Client: The target is the phage XkdN-like tail assembly chaperone protein, TAC, from Megasphaera.

Target sequence: MNLVDALLAADADKITAKQTEDYEVKRLSKLLGVPFILHLQEIKFRRIKELQDMATKRKKGRAPEVDYMELAASCLAEGIANEEFNDPRVLKRFKATTKEDLFTKILTSGEVTKISEKIGDLSGMDKSEEEFEEVKN

Starting minibinder: SDDEEEREMRIIWLHILIFNVGMEIREAEAEAEDDGGDEEVEAKLERFKRRYQELREELDRALA

Predicted starting complex, target first:
Amino acid sequence: MNLVDALLAADADKITAKQTEDYEVKRLSKLLGVPFILHLQEIKFRRIKELQDMATKRKKGRAPEVDYMELAASCLAEGIANEEFNDPRVLKRFKATTKEDLFTKILTSGEVTKISEKIGDLSGMDKSEEEFEEVKN
Amino acid sequence: SDDEEEREMRIIWLHILIFNVGMEIREAEAEAEDDGGDEEVEAKLERFKRRYQELREELDRALA
Repeated sequence: MNLVDALLAADADKITAKQTEDYEVKRLSKLLGVPFILHLQEIKFRRIKELQDMATKRKKGRAPEVDYMELAASCLAEGIANEEFNDPRVLKRFKATTKEDLFTKILTSGEVTKISEKIGDLSGMDKSEEEFEEVKN
Repeated sequence: SDDEEEREMRIIWLHILIFNVGMEIREAEAEAEDDGGDEEVEAKLERFKRRYQELREELDRALA
């Protein structure tokens, strides 16, 4: 079977699937008395470029400038797949207008940083030659 | 190319992480000002500053 035959026979959804990881926010688990688990997911290159473009300010006579507060928040929200945070009752309870706004209100800055690192890892940020298994001698 | 996309992805995420750690530094500096001389607070601040510098250096290499 050559490469083309393998691609045509493959399940396209599995080939294009996002990398995922479940991440527990232990502080919230303790406060709520139930496991608070985020379903983290990869952000594909095309999508993060769209988010970056949306966060870019363009002013006459100035180079385009990325608003990293906006980009960081939108990438956090994109990398958290949980549908529970779209529930309007939850959003209203925390006076949030979006999932993005909700996370800034219920997560600490340290939690945001760690979760964003995990989403970045899932998205290929840490792929380097040093991560290949070297021969153990 | 795939290599250029990986490099650009890494650059974008490095900027995001640098921003996030920068916010943690600002918060820790405010805490240190309130609790002046607390060794645990100062150690936390030093760790964040070191992480920030590491990310900056990684970004500089990616941009080179």

Consultant: All the structures and binding outcomes here come from computation rather than laboratory measurement.

Client: The binder's E27, in its first helix, hydrogen-bonds to target S109. Briefly, what does E27N do to binding?

Consultant: It is predicted to impair it, so the starting design stays. N27 only grazes target S109, although binder E24 picks up hydrogen bonds to that serine and to the backbone of target G110. A shorter, neutral side chain may be a poorer partner for the serine hydroxyl.

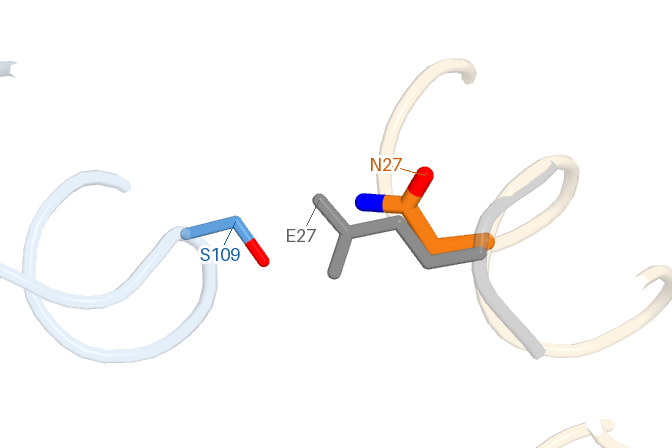
E27N beside target S109, with the old side chain gray, the new one orange and target residues blue. Each close-up shows one of several predicted models, with close polar atoms joined by dashes; the text counts only contacts that most of the models share.

Client: In the same helix, E8 lies against target F45 and forms a salt bridge with K49, while F19 rests on target Y68, M69 and A72. What would you anticipate from E8R with F19M?

Consultant: A large predicted decline, with no reliable placement of the binder. Arginine would face a like-charged lysine, and methionine gives up an aromatic ring, but either edit or both could be responsible.

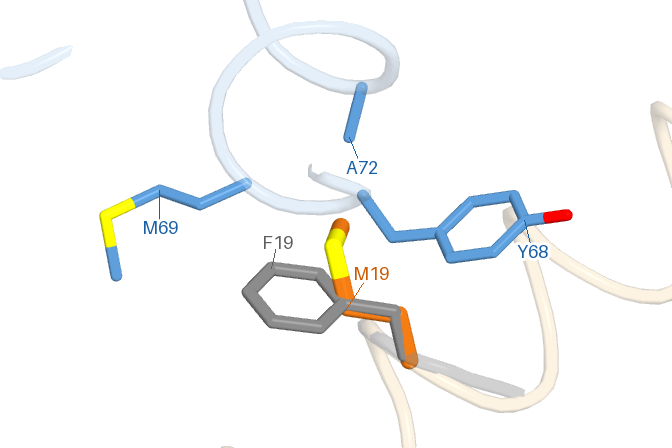
F19M near target Y68, M69 and A72, with the variant laid onto the earlier design's pose.

Client: G36 sits in the binder's loop without a lasting target contact. Is the G36P variant worth pursuing?

Consultant: Not for binding, which is predicted to stay about the same. Proline makes no steady contact either, and the loop apparently tolerates it. We keep glycine.

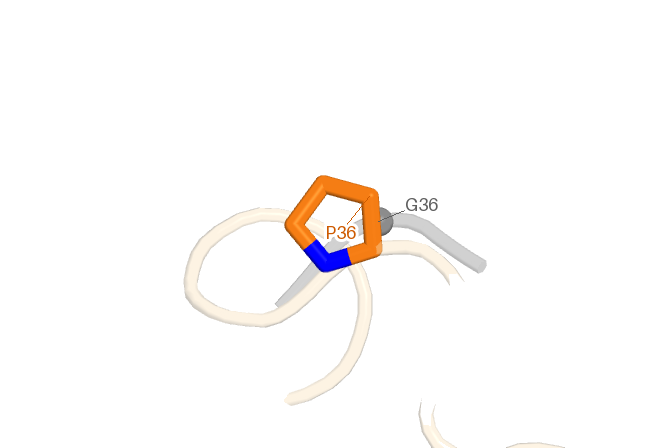
G36P, with no target residue close enough to draw.

Client: H15, in the first helix, leans on target Y68. Is the H15V variant a stronger binder?

Consultant: No, it is predicted to be far weaker, and its position on the target becomes uncertain. Valine may be too short to reach the tyrosine, and it cannot hydrogen-bond through its side chain.

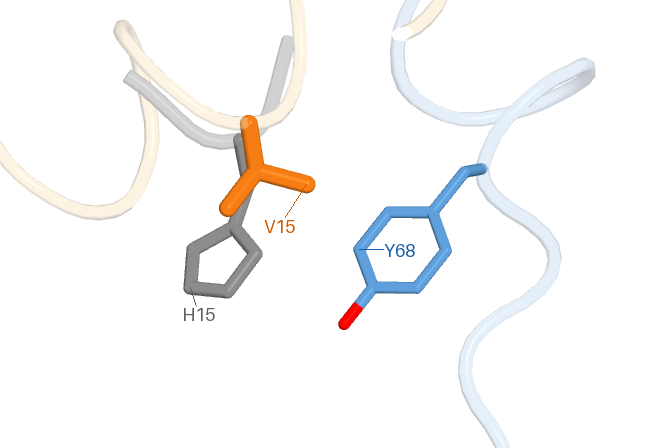
H15V beside target Y68.

Client: One turn earlier, I12 nestles against target I48 and Q52. How does I12L affect binding?

Consultant: It severely impairs predicted binding, leaving no dependable pose. Leucine is the same size but branches farther from the backbone, so I infer that this site is sensitive to shape.

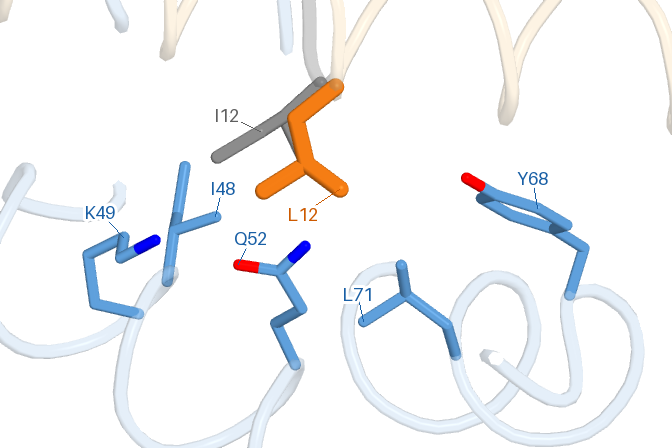
I12L among target I48, K49, Q52, Y68 and L71.

Client: Its neighbor W13 touches target I43, I48, S116, I119, G120, S123 and M125. What would you expect from W13T?

Consultant: A steep decline in the prediction, again without a trustworthy pose. Threonine probably leaves empty much of the space that the broad indole ring fills.

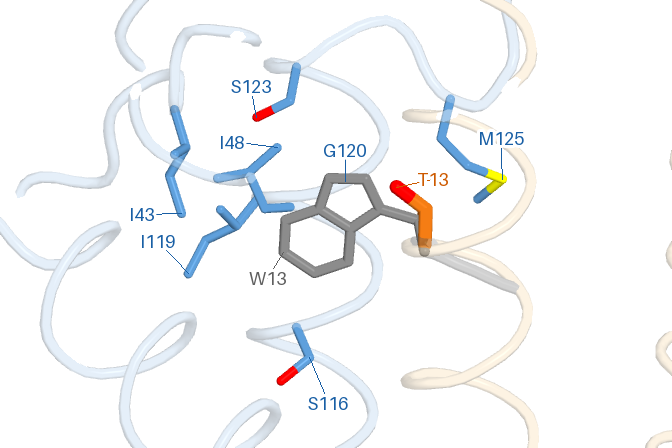
W13T near target I43, I48, S116, I119, G120, S123 and M125, overlaid on the earlier design's pose.

Client: E6, early in the first helix, has no consistent target contact. Is E6D worth pursuing?

Consultant: Yes, it is predicted to bind better and becomes the best design so far. D6 keeps the charge and likewise has no steady partner, so the contacts don't explain the gain.

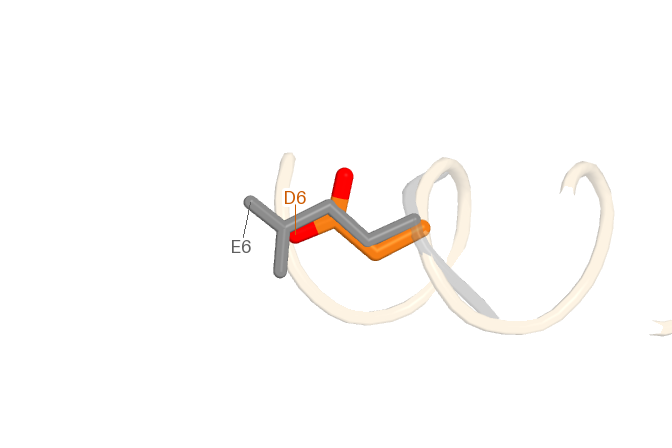
E6D, with no target residue near enough to show.

Client: Along that helix, M9 touches target F45, I48 and S123, and R10 touches target M125. Does adding M9Y and R10Y make a stronger binder?

Consultant: No, a much weaker one in the prediction, so both are dropped. The tyrosines keep those contacts, and Y9 adds hydrogen bonds to target S123 and the I43 backbone, but binder L17 loses target M125. Two bulky rings may disturb the fit, though I can't separate their effects.

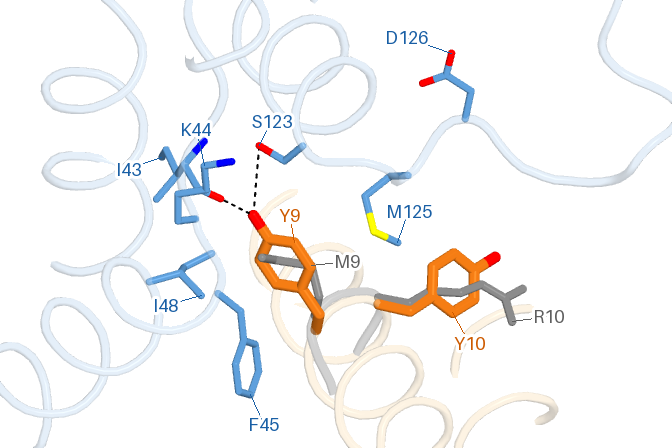
M9Y and R10Y near target I43, K44, F45, I48, S123, M125 and D126.

Client: E58, in the binder's second helix, makes no stable contact with the target. Briefly, E58L and binding?

Consultant: No real effect is predicted, and E58 stays. Leucine finds no steady partner either, so its hydrophobic surface probably has little to offer here.

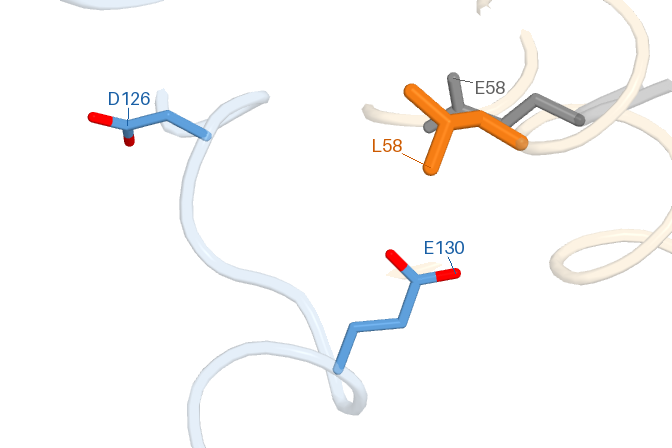
E58L with target D126 and E130.

Client: Back in the first helix, H15 contacts target Y68 and E27 hydrogen-bonds to target S109. What would you anticipate from H15Q with E27D?

Consultant: A predicted improvement, so both join E6D in the best design so far. Q15 lies against target Y68 and now hydrogen-bonds to it, D27 keeps the bond to target S109, and binder E24 gains contact with target G110. Glutamine has reach and polarity that valine lacks, and aspartate has the charge that asparagine lacks. Those are plausible reasons, but neither edit is tested alone.

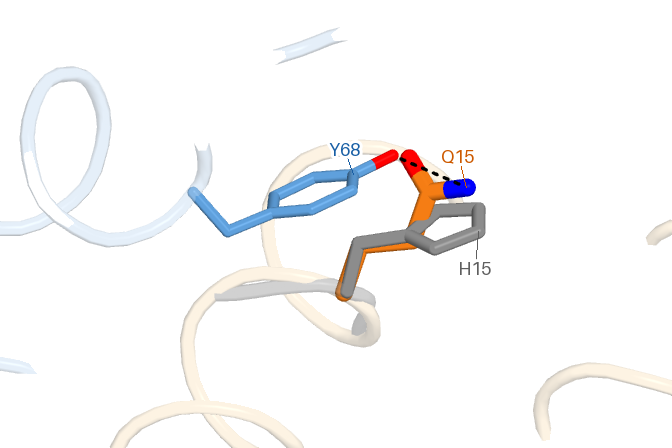
H15Q beside target Y68.

Client: N20, midway along the first helix, touches target T113 and hydrogen-bonds to S116. Is N20L worth pursuing?

Consultant: Not for binding; the prediction is essentially unchanged, and N20 stays. L20 trades the hydrogen bond for contact with target A72 while keeping T113. Binder F19 loses that alanine, binder M23 reaches target M69, and binder E24 rearranges its contacts. The gains and losses seem to cancel.

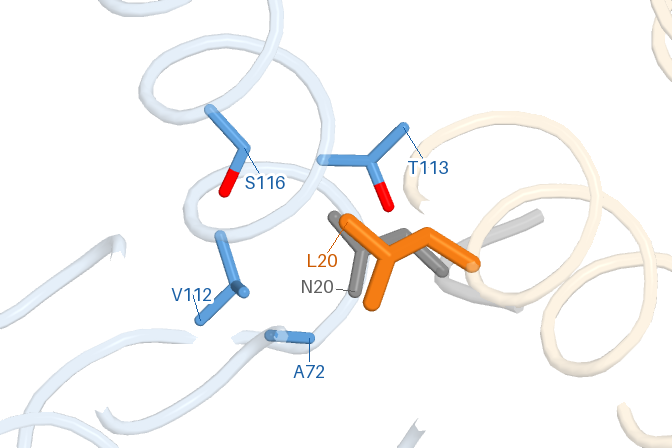
N20L among target A72, V112, T113 and S116.

Client: Returning to I12, against target I48 and Q52, is I12M a stronger binder?

Consultant: No, it is predicted to be weaker and is set aside. M12 keeps both contacts and also reaches target F45 and K49, while binder M9 loses target S123. As with leucine, the likely problem is shape, and touching more residues need not mean fitting better.

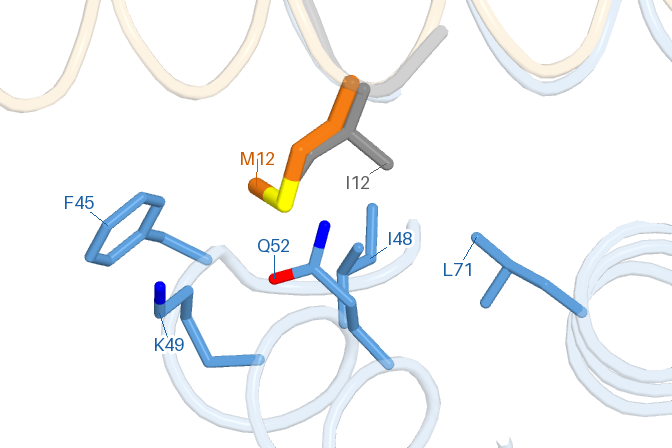
I12M among target F45, I48, K49, Q52 and L71.

Client: In the first helix, V21 only brushes target T113, while E24 touches target S109, G110 and T113 and hydrogen-bonds to that threonine. What do V21A and E24P together do?

Consultant: They impair predicted binding, so neither is kept. A21 remains marginal, and P24 touches only target S109. Binder N20 swaps packing on target T113 for a backbone hydrogen bond, and binder M9 loses target S123. Proline removes the carboxylate and may distort the helix, but V21A could also contribute.

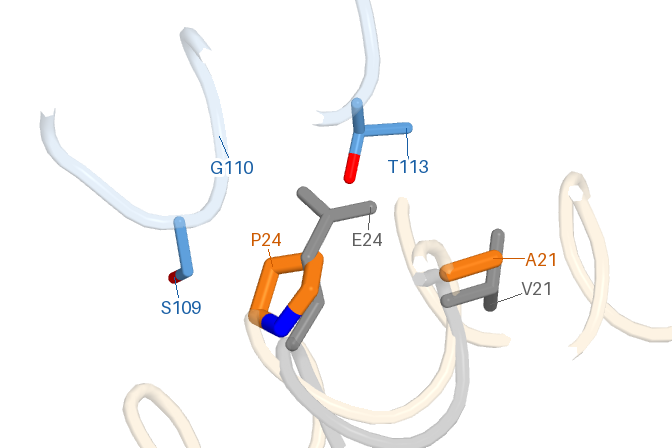
E24P and V21A near target S109, G110 and T113.

Client: In the best design so far, R10 rests on target M125 and forms salt bridges with D126 and E129. What would you expect from R10H?

Consultant: Essentially no predicted change, so R10 stays. H10 loses the salt bridges but still touches target M125 and hydrogen-bonds to its backbone. That bond may compensate, or the salt bridges may contribute little.

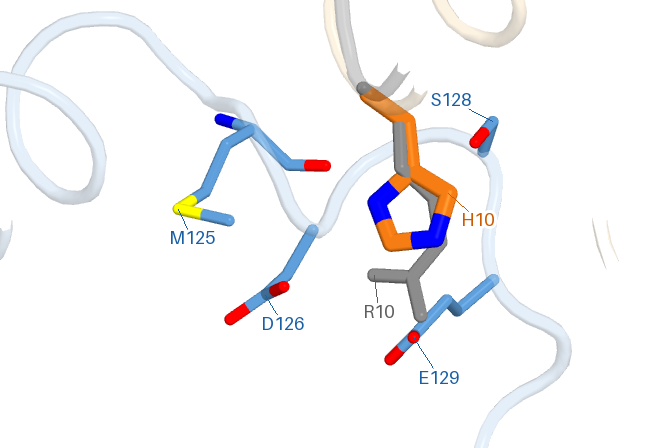
R10H near target M125, D126, S128 and E129.

Client: Next door, M9 sits against target F45, I48 and S123. Is M9I worth pursuing?

Consultant: Not for binding, which is modelled as about equal, so M9 remains. I9 keeps only target F45, and binder E58 comes near the like-charged target E129. Methionine's other contacts appear dispensable.

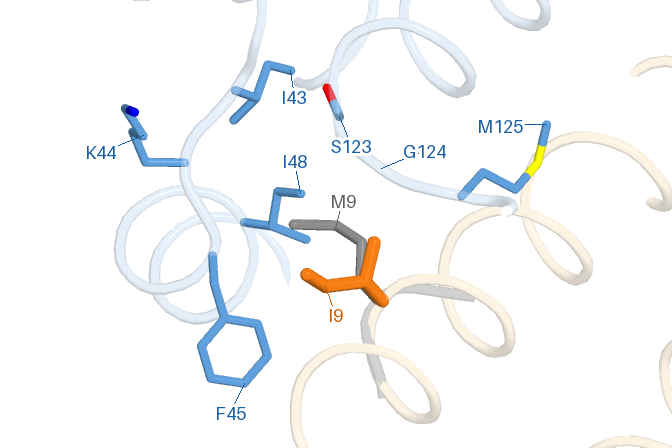
M9I among target I43, K44, F45, I48, S123, G124 and M125.

Client: E5, near the start of the first helix, also touches target F45. Is E5L a stronger binder?

Consultant: No, it is predicted to bind more weakly, and we keep E5. L5 still touches target F45, while binder R10 loses its packing on target M125. Leucine might seem a natural partner for an aromatic ring, and the contacts don't clearly explain the decline.

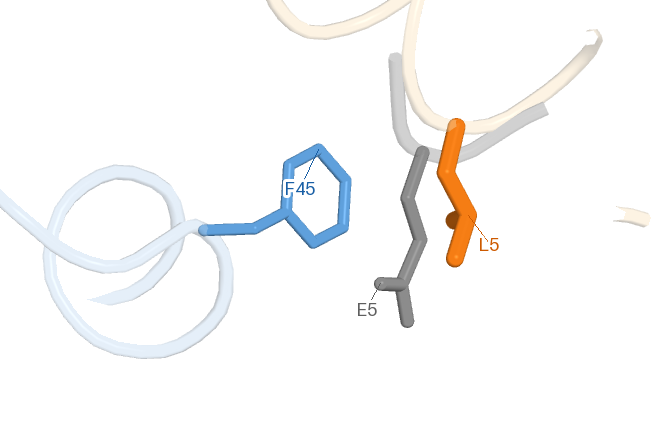
E5L beside target F45.

Client: L17, one turn beyond W13, lies against target S116, E117 and M125. Briefly, L17F and binding?

Consultant: It improves predicted binding and is carried forward. F17 keeps the same partners, and binder L14 now reaches target M125 too. The larger, flat ring probably fills this surface more fully.

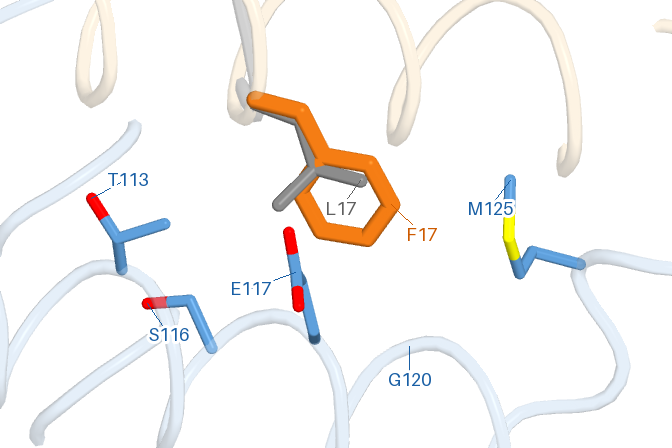
L17F among target T113, S116, E117, G120 and M125.

Client: Which design is best overall?

Consultant: The one carrying E6D, H15Q, L17F and E27D. It is predicted to bind far better than the starting design, with a confidently modelled interface in which D6 now touches target K127 and S128.

Final sequence: SDDEEDREMRIIWLQIFIFNVGMEIRDAEAEAEDDGGDEEVEAKLERFKRRYQELREELDRALA

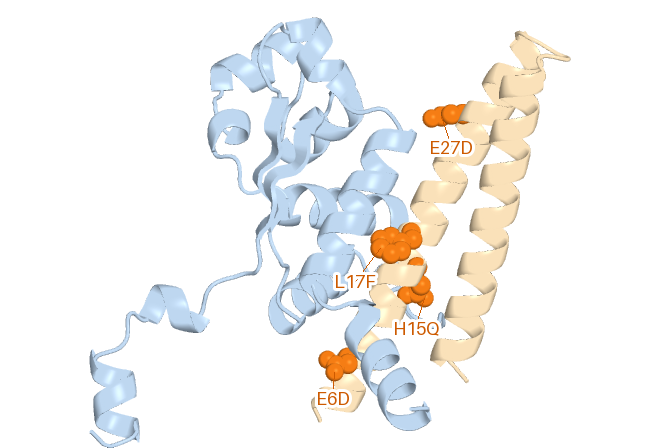
The whole final complex, with the target pale blue, the binder pale orange and side chains that differ from the start as orange spheres.

Client: So what does this target want from a binder?

Consultant: The predictions favor one long helix with a closely fitted hydrophobic center. That means isoleucine at binder position 12 against target I48 and Q52, tryptophan at 13 spanning target I43, I48, I119 and M125, and phenylalanine at 17 by target S116, E117 and M125. Binder I16 also meets target L71, A72 and C75, and F19 meets target Y68, M69 and A72, though neither is varied alone.

Around that center, they favor polar partners: glutamine at binder position 15 for target Y68 together with aspartate at 27 for target S109, and aspartate at 6 for unclear reasons. The best design also retains E24 for target T113, and salt bridges from binder E8 to target K49 and binder R51 to target E117. Binder positions 9, 10, 20, 36 and 58 each tolerate a substitution.

The predictions argue against reshaping binder I12, shrinking W13, and placing valine at 15, asparagine at 27 or leucine at 5. They also disfavor the pairs E8R with F19M, M9Y with R10Y, and V21A with E24P. Against this target, they suggest that fit matters more than extra contacts.